# Fitting a nanobody to the mixed surface of RutF

This site on the FMN reductase (NADH) RutF sets aromatic and aliphatic side chains among acids, bases and exposed backbone. A binder must cover the nonpolar parts while compensating polar groups for the water they lose. Here, each mutant of a nanobody is compared with the current lead, the best design so far. All structures and outcomes are computed predictions, and none has been measured in the laboratory.

Target: MALADHASDTMTALATASEDDVFAIPTVEKQVYRDGMARLAAAVNIITSTGEGGWVGFTASAVTSVTDSPATLLVCVNKGVQAHATLSANRILCVNTVAGPHEDLAMAFAGGSKDMATRFAGAEWTTMVTGAPVLEGAAVAFDCRVSNIMSGASHDVFFCEVLAVRHSPEADALVYHARKFHRLS

Starting nanobody: QVQLQESGGGLVQPGGSLRLSCAASGFTFSDYIMNWVRQAPGEGREWVSSIFLTEGKTYYADSVKGRFTIARDNVKNTLYLLMDSLKSDDTAVYYCARREGIPSGSFADYDSWGQGTQVTVSS

The predicted pose of the binder on its target:
Amino acid sequence: MALADHASDTMTALATASEDDVFAIPTVEKQVYRDGMARLAAAVNIITSTGEGGWVGFTASAVTSVTDSPATLLVCVNKGVQAHATLSANRILCVNTVAGPHEDLAMAFAGGSKDMATRFAGAEWTTMVTGAPVLEGAAVAFDCRVSNIMSGASHDVFFCEVLAVRHSPEADALVYHARKFHRLS
Amino acid sequence: QVQLQESGGGLVQPGGSLRLSCAASGFTFSDYIMNWVRQAPGEGREWVSSIFLTEGKTYYADSVKGRFTIARDNVKNTLYLLMDSLKSDDTAVYYCARREGIPSGSFADYDSWGQGTQVTVSS
Repeated sequence: MALADHASDTMTALATASEDDVFAIPTVEKQVYRDGMARLAAAVNIITSTGEGGWVGFTASAVTSVTDSPATLLVCVNKGVQAHATLSANRILCVNTVAGPHEDLAMAFAGGSKDMATRFAGAEWTTMVTGAPVLEGAAVAFDCRVSNIMSGASHDVFFCEVLAVRHSPEADALVYHARKFHRLS
Repeated sequence: QVQLQESGGGLVQPGGSLRLSCAASGFTFSDYIMNWVRQAPGEGREWVSSIFLTEGKTYYADSVKGRFTIARDNVKNTLYLLMDSLKSDDTAVYYCARREGIPSGSFADYDSWGQGTQVTVSS
């Protein structure tokens, strides 16, 4: 009966391994995830919009291209930012990818509950097609309509169709990596 | 466990000065952006200042620029806020906070907070 017991243990181990596949593994510990994400270099963006309450904006790094057919990017928006309700209601936004001189501006838009008018007073703004504020001198600006919002626990994912793009003649970029800003020229 | 403990608050007359301290433990202090955030009675939180890891790059809210200086001592694991030319509008509880991730427009970026220290500016 020893071989039958080994076969049973083998089948139990195999069934456990099958049940312990990719979908049974718990997610990594929060600090491990955070330390890893700190090493993922990202552009720095100021996300802007407008609505009944005026201009809103916040700093974000969770922006990426989805596809060029049609031209679509996504933005991950923390549900706790003041701008979230305006973005959800108005369905327009501009992604303003900041240039190297904009470190102070990026920090102003990351500062929390301070008055929005004060945040915007630190720079010059214009518009393209949606009416969302466009940062003068941004490395690039993507003016967008929101086509879909996928809800998550702490964040919503905004799928944004790009209606207009504008570059600054300045070539440098501001990058966030290892919890530091880096200016690339 | 991350622990942040502020000290140095108090009562001061307009035009006066104070130095706030925040003792940090339970993490590699030098690897994090450290911040001061304040909250006046009955008001929301207001970001005051941030100090970055390398070369001590510092950022200030417009309301305090030129009057406040943020500093860090990575040997003592201590964050400072040197406050000069204090005004009645500076009356608030001042919090030391650790930031995780890239700056955003939400205080959810701050994953650890001290208990706060009261600063009162009155004539």

Numbering is sequential along each chain, not by an antibody scheme. Residues belong to the nanobody unless marked as the target's.

## 1. G101I and A108N

In CDR3, the G101 backbone hydrogen-bonds to target Y176, and A108 grazes target N78. Predicted affinity is essentially unchanged, so the starting design stays. The nanobody adopts a different pose, with I101 against target Y176 and F181, while N108 remains peripheral. New nonpolar contact may merely offset the lost hydrogen bond.

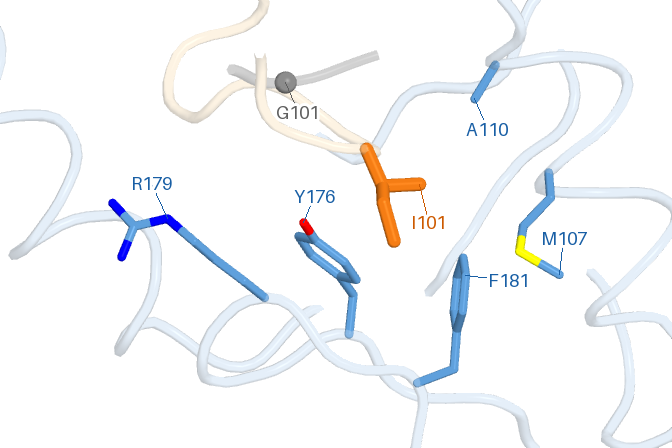
G101I near target Y176 and F181, with the old binder overlaid on the new pose (old side chain gray, new orange, target blue). Dashes in these pictures mark polar contacts in a single prediction; only those that persist from model to model count as bonds in the text.

## 2. S106D and A108Q

S106 in CDR3 rests against target V81, while A108 just reaches target N78. Predicted affinity rises sharply, and this mutant becomes the current lead. D106 forms a salt bridge with target R119 and a hydrogen bond to the backbone of target Q82, and Q108 lies against target N78. Backbone hydrogen bonds also appear from W47 to target G112 and from G105 to target T59. The carboxylate plausibly anchors the loop, although either substitution could contribute.

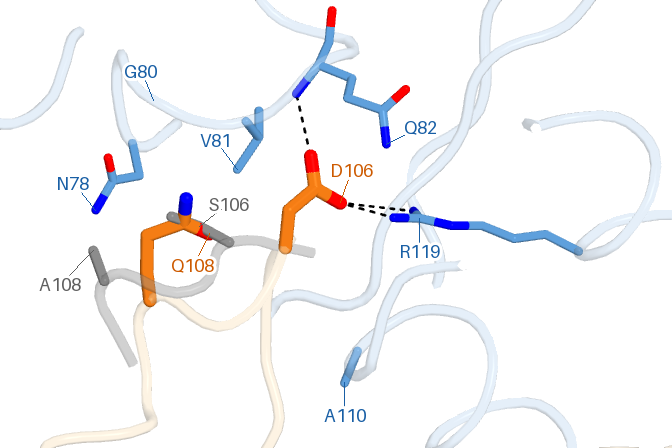
S106D and A108Q with target N78, V81, Q82 and R119.

## 3. L53F and F107L

L53 in CDR2 contacts target R179, and F107 in CDR3 covers target G111 and G112. The mutant has lower predicted affinity and is set aside. The pose shifts: F53 meets target Y176, L107 moves to target G80, and framework W47 leaves target M107. A flat ring may suit the glycine-rich stretch better than a branched chain, but added bulk at 53 could also be responsible.

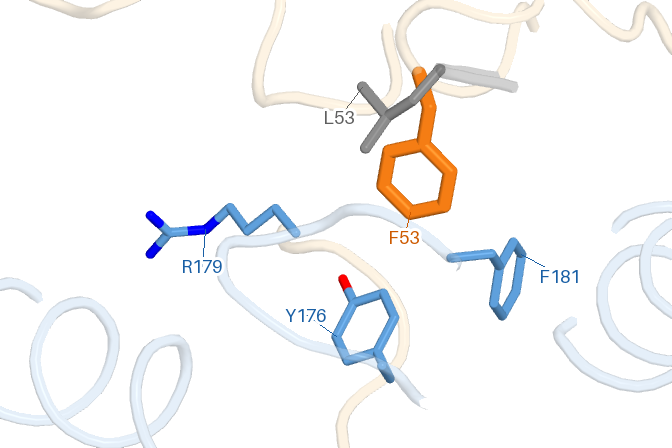
L53F near target Y176, R179 and F181, with the old binder overlaid on the new pose.

## 4. Y32G and E55D

Y32 in CDR1 only brushes target Q31, and E55 in CDR2 has no consistent partner. Predicted affinity increases, and both substitutions are kept. D55 settles against target K180, T54 gains a hydrogen bond to the backbone of target R179, and G32 makes little contact. Smaller side chains may let these loops sit better against the basic patch.

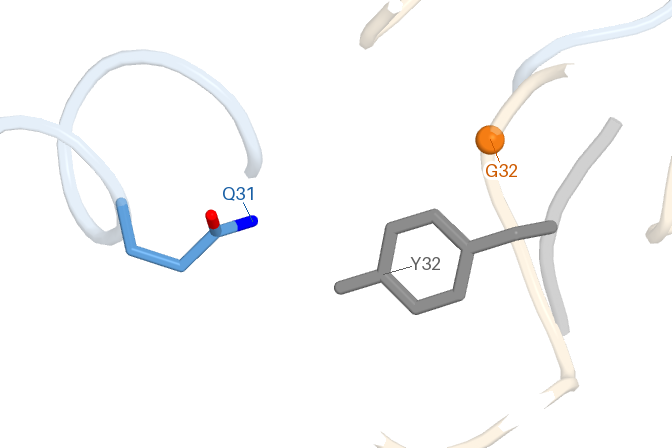
Y32G beside target Q31.

## 5. G105R and D111G

Within CDR3, G105 pairs backbone to backbone with target T59, and D111 forms a salt bridge with target R34. Predicted affinity falls, so neither change is retained. R105 reaches the backbone of target M37 and L40, but both original interactions disappear. The new hydrogen bonds apparently do not repay those losses.

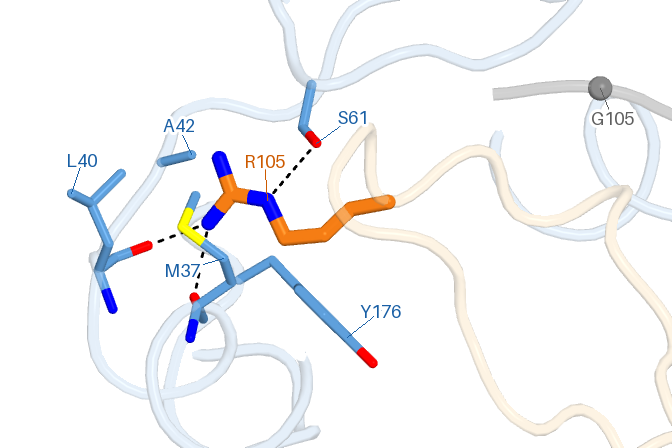
G105R near target M37 and L40, with the old binder overlaid on the new pose.

## 6. T54Y and K57Y

In CDR2, T54 hydrogen-bonds to the backbone of target R179, and K57 pairs with target E103. With the tyrosines, predicted affinity is lower, and the current lead stands. Y54 leans on target K180, while Y57 finds no stable partner. Aromatic contact seems a poor exchange for a hydrogen bond and a salt bridge.

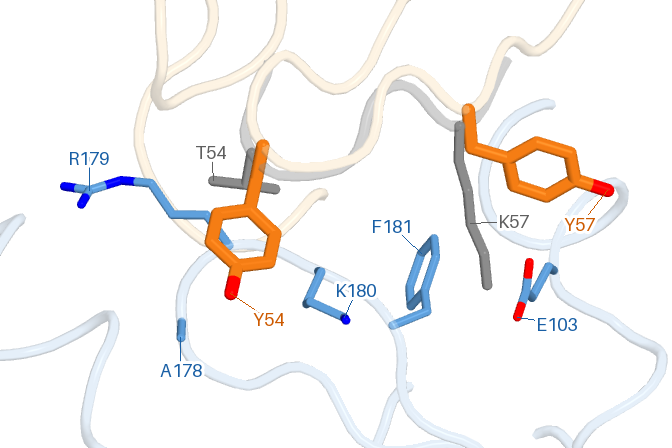
T54Y and K57Y with target E103, R179 and K180.

## 7. P103H

P103 in CDR3 makes only glancing contact with target T59. Predicted affinity holds about level, and proline stays. H103 gains a backbone hydrogen bond with target S61, while neighbouring I102 trades target M107 for target V44. These changes may roughly cancel.

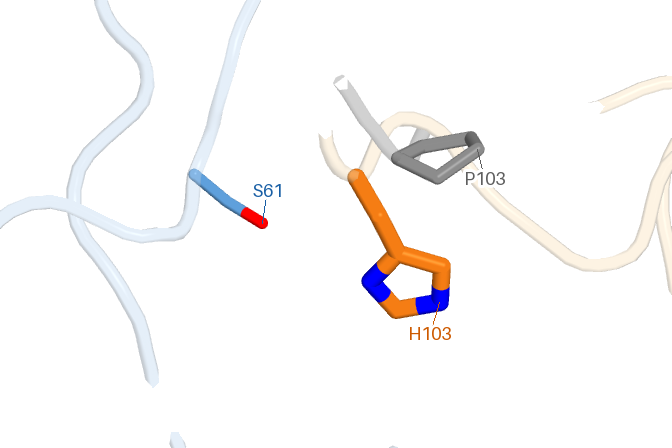
P103H beside target S61.

## 8. Y59M

Y59 in CDR2 hydrogen-bonds to target E103 and also lies against target D104, M107 and F181. Predicted affinity decreases steeply, and tyrosine is retained. Methionine reaches the same residues without the hydrogen bond, and F52 and I102 lose contact with target M107. Tyrosine probably provides both a well-placed hydroxyl and a rigid ring that organizes its neighbours.

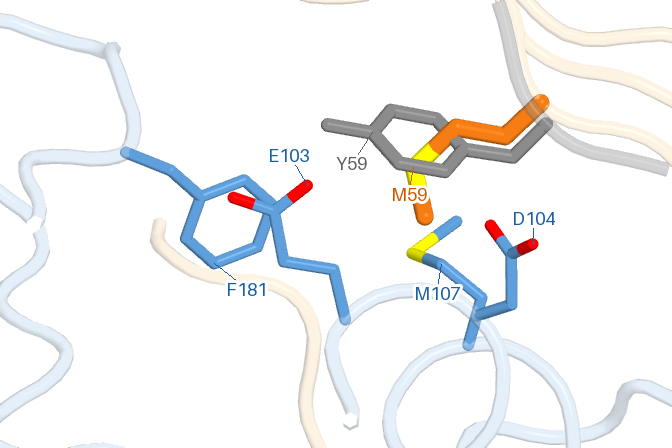
Y59M among target E103, D104, M107 and F181.

## 9. D31N and D55K

D31 in CDR1 forms a salt bridge with target R179, though it also lies near acidic target D35. D55 contacts target K180. Predicted affinity is far lower, and the mutant is dropped. It cannot be placed reliably on the target, so its contacts are unknown. Removing acids and adding a lysine beside a basic patch is a plausible electrostatic cause.

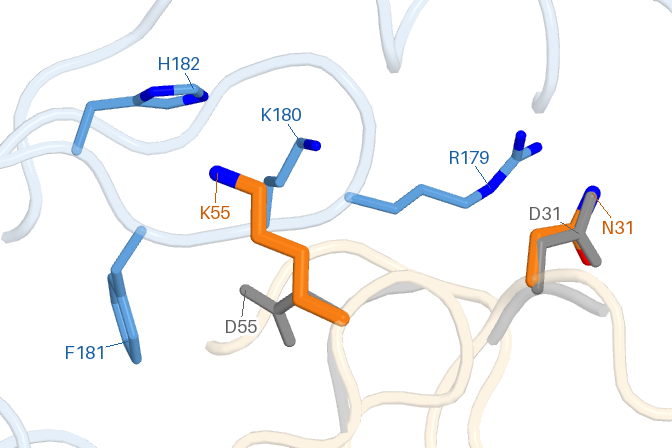
D31N and D55K near target R179 and K180, with the mutant overlaid on the earlier pose.

## 10. S50Y

S50 in CDR2 sits at the fringe of target M107. The substitution brings a large fall in predicted affinity and is discarded. Y50 presses against that methionine, but W47 loses its contacts with target M107 and A108 and its backbone bond to target G112. The added ring probably crowds out the tryptophan.

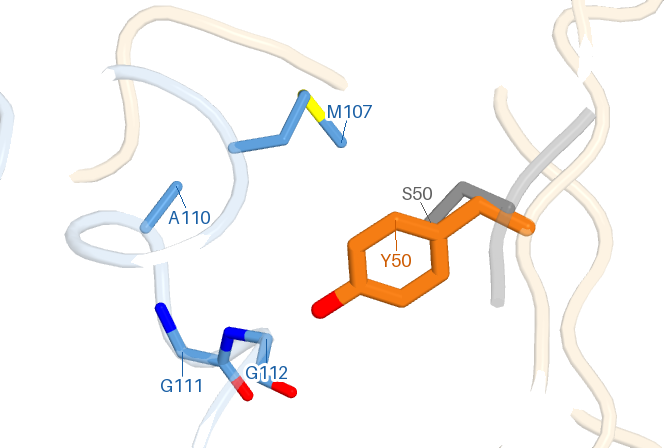
S50Y with target M107, G111 and G112.

## 11. E100T

E100 in CDR3 lies along target R34 and forms a salt bridge with target R179. Predicted affinity is higher, making this the current lead. T100 hydrogen-bonds to target Q31 and R34 and, through its backbone, to target R179. Nearby, P103 gains contact with target M107. A short, neutral side chain seems to fit this polar cluster well enough to outweigh the lost ion pair.

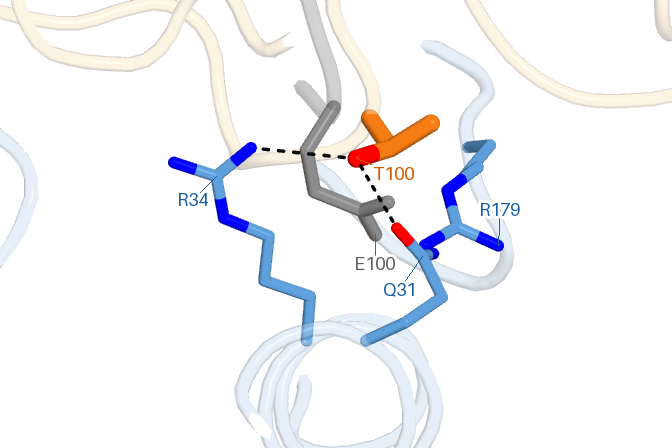
E100T with target Q31, R34 and R179.

## 12. P103A

P103 now rests against target M107 and Y176. With alanine, predicted affinity decreases, so proline remains. A103 only skims target T59, A60 and S61, and T100 loses its hydrogen bonds to target Q31 and R34. Since histidine is tolerated in an earlier lead, the cause may be lost bulk or a disturbed T100 rather than a strict need for proline.

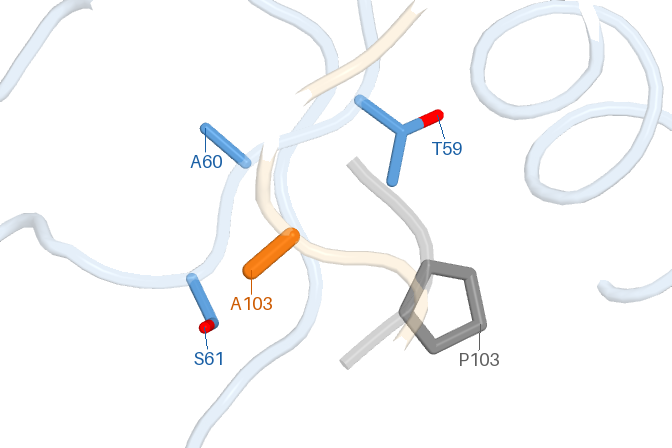
P103A near target T59, A60 and S61, with the old binder overlaid on the new pose.

## 13. T54W and D106L

T54 bonds to the backbone of target R179, while D106 engages target R119 and the backbone of target Q82. Predicted affinity falls sharply, and the pair is rejected. In a shifted pose, W54 meets target K180 and L106 scarcely reaches target H155. Losing polar anchors in both loops is the likely cause, though their shares cannot be separated.

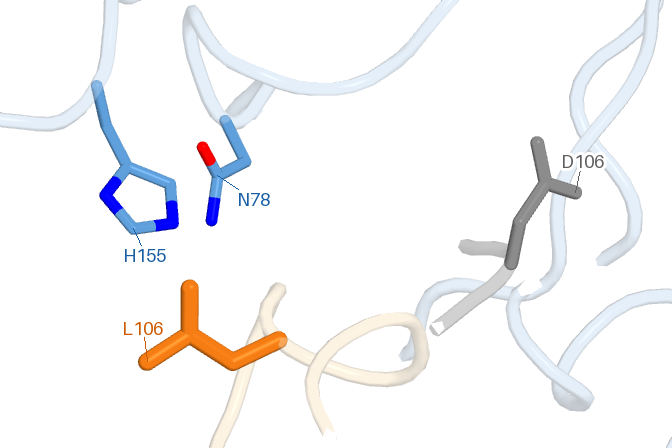
D106L near target N78 and H155, with the old binder overlaid on the new pose.

## 14. D31W and D111E

D31 pairs with target R179, while D111 now has only marginal contact with target Q31 and R34. Predicted affinity is lower, leaving the current lead in place. W31 lies against target Q31 and R179, and E111 forms a salt bridge with target R34. That bridge may not compensate for the one lost at 31 and the looser packing of T54 and T100.

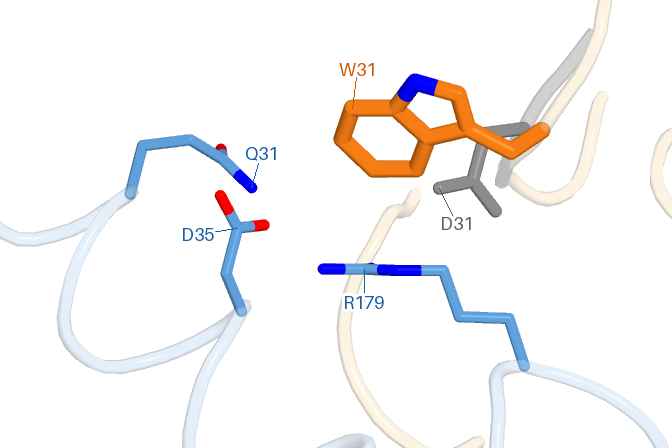
D31W with target Q31, D35 and R179.

## 15. G32S and D106E

G32 lightly touches target R179, and D106 contacts target V81, Q82 and R119. Predicted affinity shows no clear change, and neither substitution is adopted. S32 has no lasting contact, while E106 preserves the salt bridge and hydrogen bond of aspartate. Charge seems to matter more than length at 106.

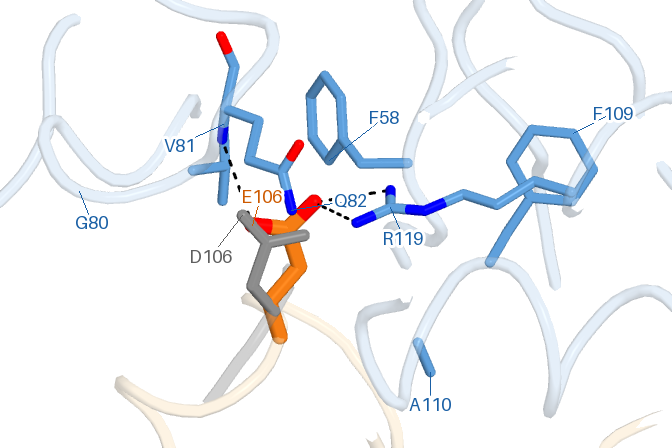
D106E with target V81, Q82, A110 and R119.

## What the target asks of a binder

The best design is mutant 11, which carries Y32G, E55D, E100T, S106D and A108Q. Its predicted affinity is far higher than that of the start, and its interface is modelled with confidence.

Final nanobody: QVQLQESGGGLVQPGGSLRLSCAASGFTFSDGIMNWVRQAPGEGREWVSSIFLTDGKTYYADSVKGRFTIARDNVKNTLYLLMDSLKSDDTAVYYCARRTGIPSGDFQDYDSWGQGTQVTVSS

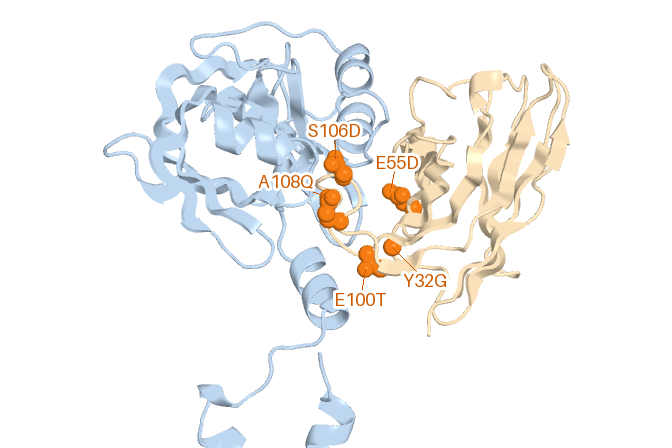
The final complex, with the target pale blue, the binder pale orange and side chains that differ from the start as orange spheres.

The predictions favor a nonpolar core, with aromatic W47, F52 and Y59 around target M107, and I102 and P103 against target Y176. Around it, they favor matched polar groups: an acid at 106 for target R119, acids at 31 and 55 for target R179 and K180, lysine at 57 for target E103, and compact, hydrogen-bonding threonines at 54 and 100. Single substitutions directly support S50, Y59 and T100, and proline over alanine at 103. The other preferences are inferred from paired changes or modelled contacts.

The predictions argue against adding bulk at 50, replacing the tyrosine at 59, placing positive charge beside the basic patch, or trading polar anchors for large hydrophobic groups. On this surface, a new contact appears useful only when it outweighs what it displaces.